# Fitting a helical minibinder to ribosomal protein L7AE

How does a small protein cover a patch of oily side chains when that patch is bordered by polar groups? Burying hydrocarbon is favorable, but burying an amide or a stretch of backbone strips away its water, and something has to pay for the loss. That was the problem posed by this site on L7AE, a protein of the large ribosomal subunit from Oenococcus, and the candidate was a 65-residue minibinder. Every structure here, and every verdict that a mutation strengthened, weakened or maintained binding, came from computation rather than measurement.

The target sequence: MAKRAGFLVSGQTVVERAIRKQKISMVIIANDASENTKKDFEDLIRERITIVNQFSSTEISQAIGQTRKILGISDPGITKQIKELLKEVTL

The starting binder: MSLMDKIVDTIIETGWSEYGKEVRRLLEKVIEKYPDESRAIRAMILAIYEDDPEKAIEILKRLAQ

The two are predicted to dock like this:
């Protein structure tokens, strides 16, 4: 039986499904995503999901090695660590 | 190293806690050896790690040699 990481999902459709299943704690949305895309996620996300919108699609795609505008994080522990990392940069 | 690169490293280290520290340690050694390929190596490992962390470790060990 193989163990799966499963903590990172990517692509708008996949991330939307994961949000509906209440599996997502953070969404990273490219700052150059369309306004319709941003509104779709704002309407879908009510509370309890952290939205990160400070990265361009180029930055996201280069970091993960795939062309993507939307990432979802399904692990609260990873979400907490990313939030702490982002707070440190503002200093 | 970009802030998105740091986020990827955090996912790797925190993800599968059983494997995360070893993968992160090996990745750092490999990147030190091949600094110009660091982003490509991270992306490759991230993709493999989600499906097969033992394979990611094996690949990193071979690259670190």
């Amino acid at each position: 039986m193989a163990k799966r990481a499963g903590f990172l999902v990517s692509g708008q459709t996949v991330v939307e499904r994961a949000i509906r299943k209440q599996k997502i704690s953070m969404v990273i949305i490219a700052n150059d995503a369309s306004e319709n895309t941003k509104k779709d996620f704002e309407d879908l996300i009510r509370e309890r999901i952290t939205i990160v919108n400070q990265f361009s699609s180029t930055e996201i795609s280069q970091a993960i090695g795939q062309t993507r505008k939307i990432l979802g994080i399904s692990d609260p522990g990873i979400t907490k660590q990313i939030k702490e990392l982002l707070k440190e940069v503002t200093l | 190293m970009s802030l998105m690169d740091k986020i990827v490293d955090t996912i790797i280290e925190t993800g599968w806690s059983e494997y995360g520290k070893e993968v992160r340690r090996l990745l750092e050694k490999v990147i030190e050896k091949y600094p110009d390929e660091s982003r490509a190596i991270r992306a490759m490992i991230l993709a493999i790690y989600e499906d097969d962390p033992e394979k990611a470790i094996e690949i990193l060990k071979r690259l670190a040699q």

In the starting model, the binder's first helix lay against a hydrophobic surface that included target Phe55, Ile78, Ile82 and Leu85. Its third helix reached target Gln62, Ile64 and Leu8, while binder Trp16, in a loop, met target Ala5 and Phe7. Each mutant was made from the best design at that point, which we will call the parent, and was compared with it.

## The third helix beside target Ile64 and Gly65

We began with Ala43Thr, in the binder's third helix, where the alanine only grazed target Ile64 and Gly65. The mutant ranked worse. It could not be placed on the target with confidence, so we could only suspect that threonine, which branches next to the backbone and is less comfortable in a helix than alanine, fitted poorly here.

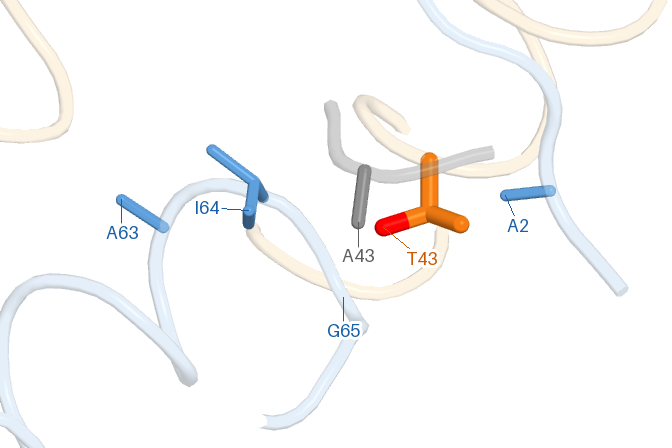
Ala43Thr, with the old side chain in gray, the new one in orange, and target Ala2, Ala63, Ile64 and Gly65 in blue. In every panel, a dashed line is a polar contact in that particular model; the text goes by what most predictions agree on, which may be fewer bonds.

Ala43Asn+Asp51Glu changed that same alanine along with binder Asp51, which brushed target Lys3. Together the mutations were predicted to be harmless, though no improvement, and the parent stayed. Again there was no reliable model of the complex, and the separate effects of the two changes remained unknown.

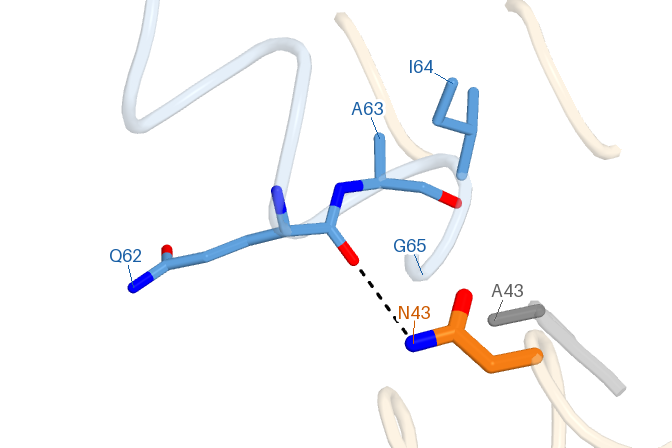
Ala43Asn beside target Gln62, Ala63, Ile64 and Gly65.

## The first helix at target Leu85

Over on the binder's first helix, Lys6Arg replaced a lysine that rested against target Leu85. This mutant ranked far better and became the parent.

The arginine leaned on the same leucine, and the new contacts appeared elsewhere. Binder Ile11 and Tyr49 now packed against target Phe7, and binder Glu50 hydrogen-bonded to that residue's backbone. Arginine keeps the positive charge but ends in a broad, flat group, which may have settled the binder more favorably, although the local contact alone did not explain so large a gain.

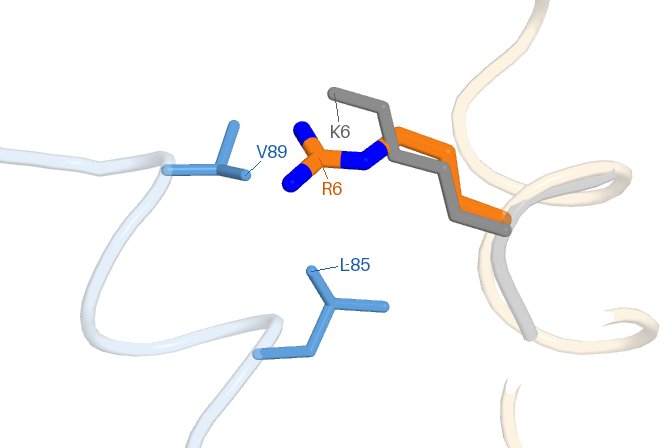
Lys6Arg with target Leu85 and Val89.

## The third helix and the target's exposed backbone

Glu50Asn shortened and neutralized a binder glutamate that lay against target Gly6 and Phe7 and hydrogen-bonded to the Phe7 backbone. It ranked about level with the parent and was not kept. The asparagine preserved those contacts and added both packing and a backbone hydrogen bond with target Leu8, while binder Ile11 picked up target Ile82. Perhaps the extra interactions merely repaid the cost of taking an amide out of water.

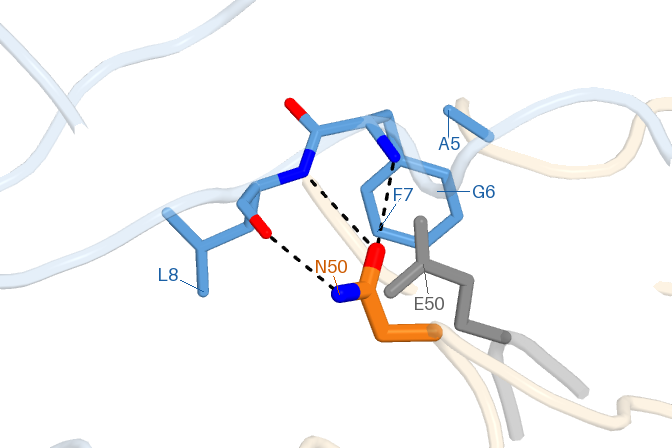
Glu50Asn against target Ala5, Gly6, Phe7 and Leu8.

One turn back along the helix, Ala47Asn altered a binder residue that had no consistent contact with the target. The change was predicted to be very harmful. Yet the asparagine formed hydrogen bonds with target Gln66 and the backbone of target Ile64. Those bonds may have been worth less than the water they displaced, and asparagine also supports a helix less well than alanine does.

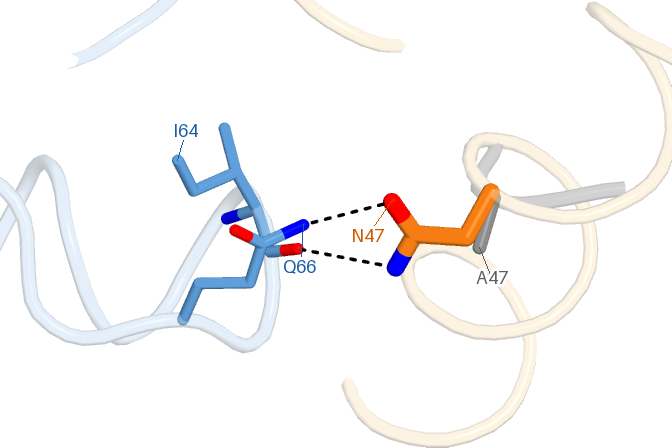
Ala47Asn near target Ile64 and Gln66.

## Around target Phe7 and Gln62

Ile11Leu moved a single branch in a first-helix side chain that touched target Phe7 and Ile78. The mutant ranked far worse, and its placement on the target was uncertain. Since leucine and isoleucine are equal in size and similarly oily, the likely issue was shape.

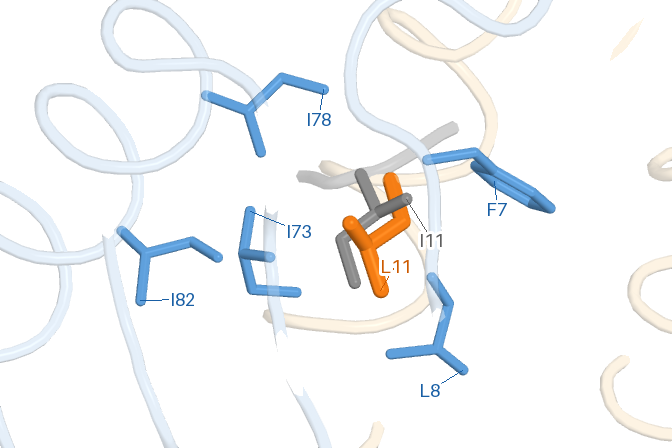
Ile11Leu among target Phe7, Leu8, Ile73, Ile78 and Ile82.

In the third helix, Arg39Leu exchanged an arginine that both packed against target Gln62 and hydrogen-bonded to it. The prediction was strongly harmful, with no trustworthy arrangement of the two proteins. Leucine's side chain is shorter and cannot donate a hydrogen bond, so a plausible cause was the loss of that polar link.

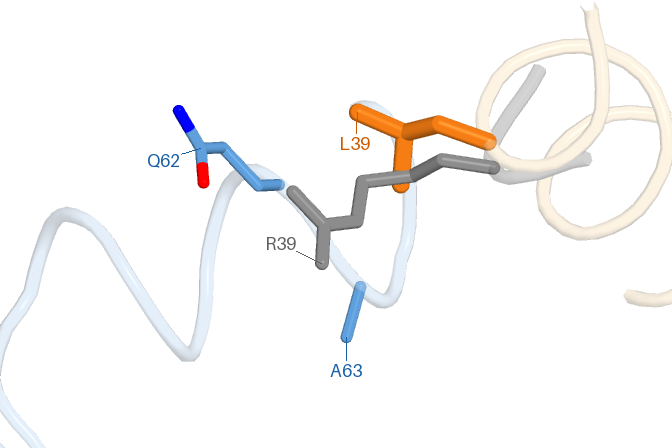
Arg39Leu, laid onto the parent's pose, with target Gln62 and Ala63.

With Glu50Ala we returned to the binder glutamate that contacted target Gly6 and Phe7. This one ranked far below the parent. The alanine made only a glancing contact with target Arg4, the hydrogen bond to Phe7 was gone, and binder Tyr49 lost its packing on Phe7 too. A methyl group was apparently too small to engage this loop as glutamate or asparagine had.

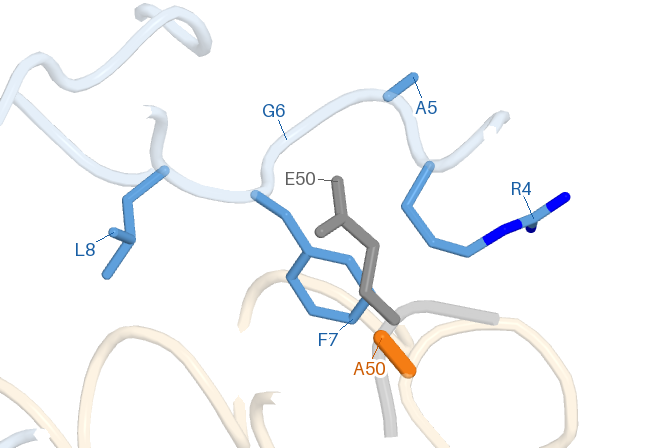
Glu50Ala beside the target stretch from Arg4 to Leu8.

Ile11Val trimmed one carbon from the binder isoleucine that sat against target Phe7 and Ile78. It was predicted to be very harmful and gave no dependable pose. Valine kept the branching without the reach, whereas leucine had kept the volume with different branching. Taken together, they suggested that the site needed both.

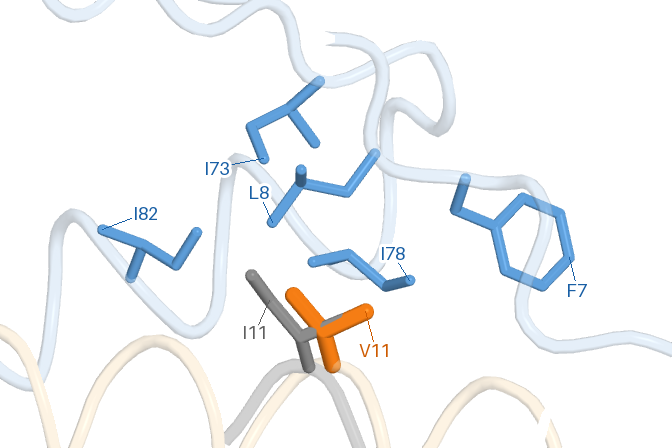
Ile11Val with target Phe7, Leu8, Ile73, Ile78 and Ile82.

Ala43His put a ring in place of the binder alanine, which in this parent lightly touched target Ala63, Ile64 and Gly65. The result ranked far worse. Histidine packed against Ile64 and Gly65 and hydrogen-bonded to the backbone of target Gln62 and Gly65, but binder Glu50 lost its bond to target Phe7. Making room for the ring may have disturbed the fit farther along the helix.

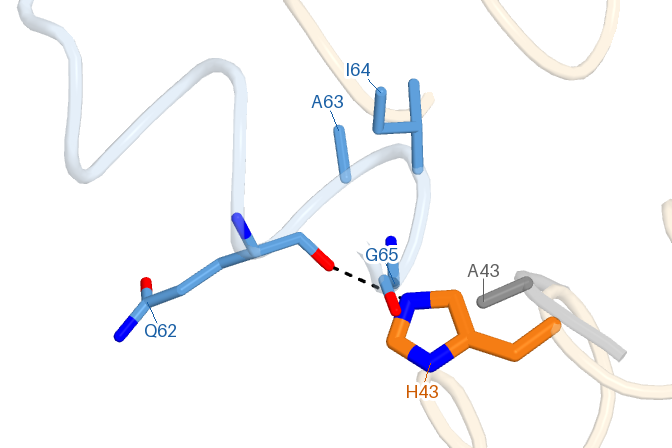
Ala43His next to target Gln62, Ala63, Ile64 and Gly65.

Next came Glu50Leu, which swapped the binder's charged contact with target Gly6 and Phe7 for a hydrocarbon side chain. It was predicted to be helpful, and Leu50 joined Arg6 in the parent.

The leucine packed against target Phe7 and Leu8, without the hydrogen bond to the Phe7 backbone. Binder Trp16 gained packing on target Ala5, while binder Tyr49 lost its contact with Phe7. Across the variants at this position, the simplest reading was that the side chain had to be large enough to fill the space, and that a nonpolar one did so at less cost in lost water.

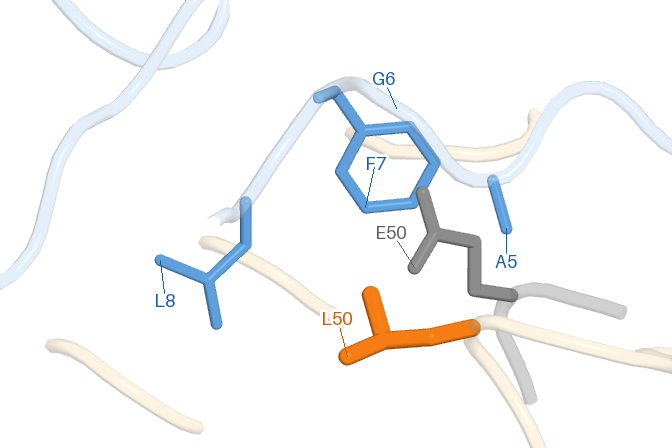
Glu50Leu against target Ala5, Gly6, Phe7 and Leu8.

## The first helix along the target's C-terminal helix

Arg6Ile placed a short, branched side chain where the binder's arginine lay on target Leu85. The mutant ranked far worse, and the complex could not be modelled reliably. An oily neighbor was evidently not reason enough to use an oily residue. Lysine and arginine both offered length and positive charge, and either property might have mattered.

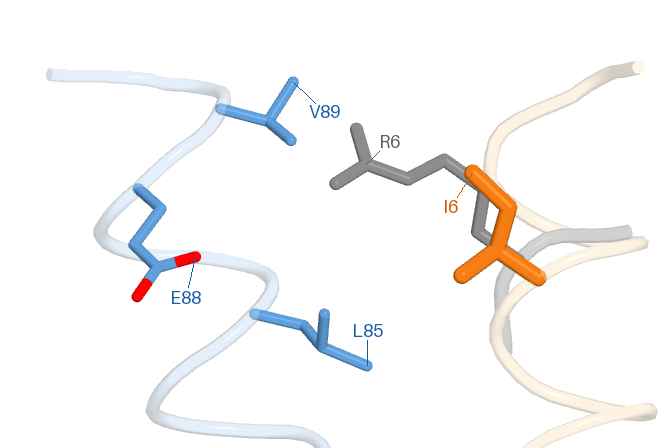
Arg6Ile near target Leu85, Glu88 and Val89.

Near the start of the binder, Leu3Ser changed a leucine nestled among target Phe55, Leu85, Leu86 and Val89. This was predicted to be highly harmful. Serine held on to Phe55 alone, and being small and polar, it probably left much of that hydrophobic cluster uncovered.

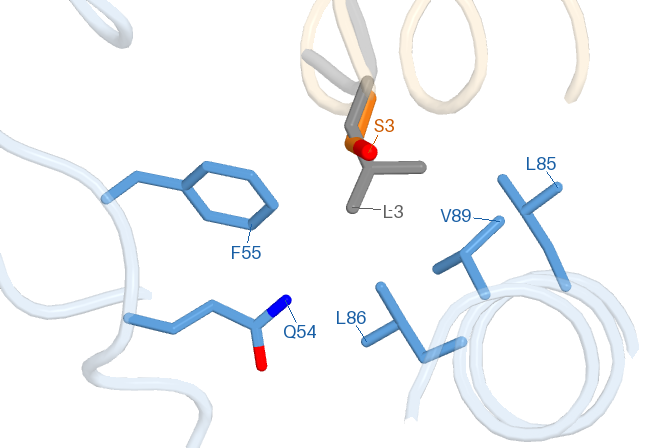
Leu3Ser with target Gln54, Phe55, Leu85, Leu86 and Val89.

Thr10Ile+Thr14Leu replaced two binder threonines a turn apart, the first touching target Gln81 and the second target Ile78. The pair ranked better, and both mutations were carried forward.

Ile10 now spanned target Gln81, Ile82 and Leu85, and Leu14 covered target Ile78 and Gln81. Binder Leu50 also gained a contact with target Ala5. The likely benefit was a more continuous nonpolar strip between the two helices, though neither mutation could be credited on its own.

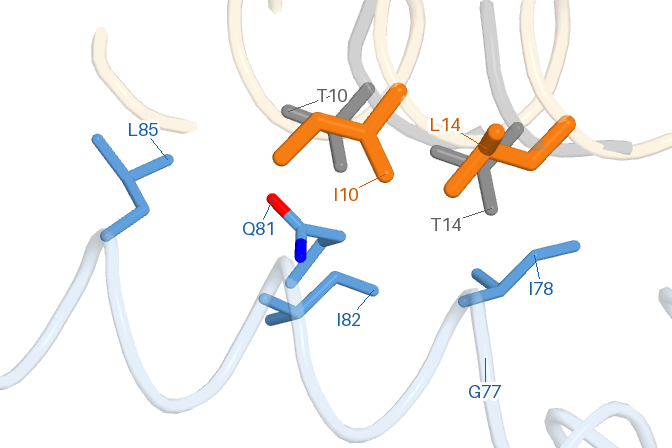
Thr10Ile+Thr14Leu along target Gly77, Ile78, Gln81, Ile82 and Leu85.

Leu3Tyr+Gly15Tyr introduced an aromatic ring at each end of the binder's first helix. Leu3 occupied its cluster of target Phe55, Leu85, Leu86 and Val89, while Gly15 scarcely reached target Phe7 and Ile78. Against the parent, the mutant ranked far worse.

Tyr15 packed against Phe7, but the binder shifted on the target. Tyr3 missed Leu86 while keeping the rest of the cluster, and binder Leu50 lost target Ala5. Added bulk may have pushed the binder out of position, and either tyrosine could have been responsible.

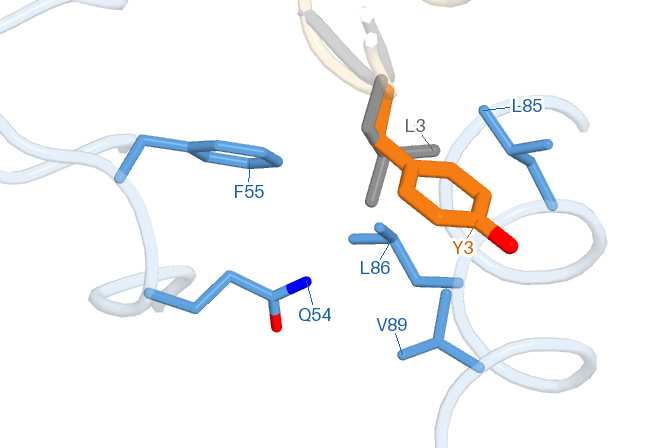
Leu3Tyr among target Gln54, Phe55, Leu85, Leu86 and Val89.

Ile10Leu shifted the branch of the binder side chain that contacted target Gln81, Ile82 and Leu85. The swap was predicted to be harmless, ranking about the same, and the parent was retained. Leucine reached the same target residues, so position 10 appeared to accept a change of shape that neighboring position 11 had not.

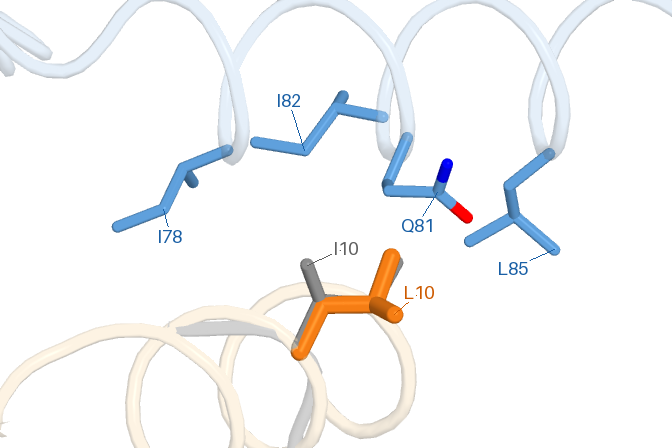
Ile10Leu beside target Ile78, Gln81, Ile82 and Leu85.

## The whole interface

The best design overall carried Lys6Arg+Thr10Ile+Thr14Leu+Glu50Leu. It ranked far better than the starting binder, and its interface was predicted with confidence.

Its sequence: MSLMDRIVDIIIELGWSEYGKEVRRLLEKVIEKYPDESRAIRAMILAIYLDDPEKAIEILKRLAQ

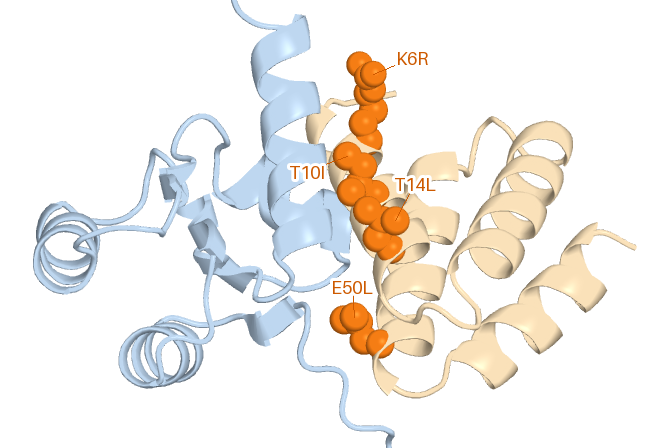
The final complex, with the target in pale blue, the binder in pale orange, and the side chains that differ from the start as orange spheres.

So what did this target want from a binder? On the first helix, the predictions favored a continuous aliphatic face. Leu3 filled the cluster around target Phe55 and Leu86, and position 11 preferred isoleucine to either close relative, ending up against target Phe7, Leu8 and Ile73. Isoleucine or leucine at position 10, together with leucine at 14, covered the target's C-terminal helix, and arginine was the favored residue at position 6. Binder Met4, Ile7, Val8, Trp16, Leu46 and Tyr49 also packed in the final model, but were never varied.

On the third helix, the predictions favored Arg39 as a hydrogen-bonding partner for target Gln62, and leucine at position 50 against target Ala5, Phe7 and Leu8. Nothing tried improved on alanine at positions 43 and 47.

They argued against shrinking positions 3, 11 or 50, trading Arg6 or Arg39 for an aliphatic residue, and adding tyrosines at 3 and 15 together. They also disfavored threonine or histidine at 43 and asparagine at 47, even where new hydrogen bonds formed. At this site, a well-fitted side chain was a better guide to predicted binding than an extra polar contact.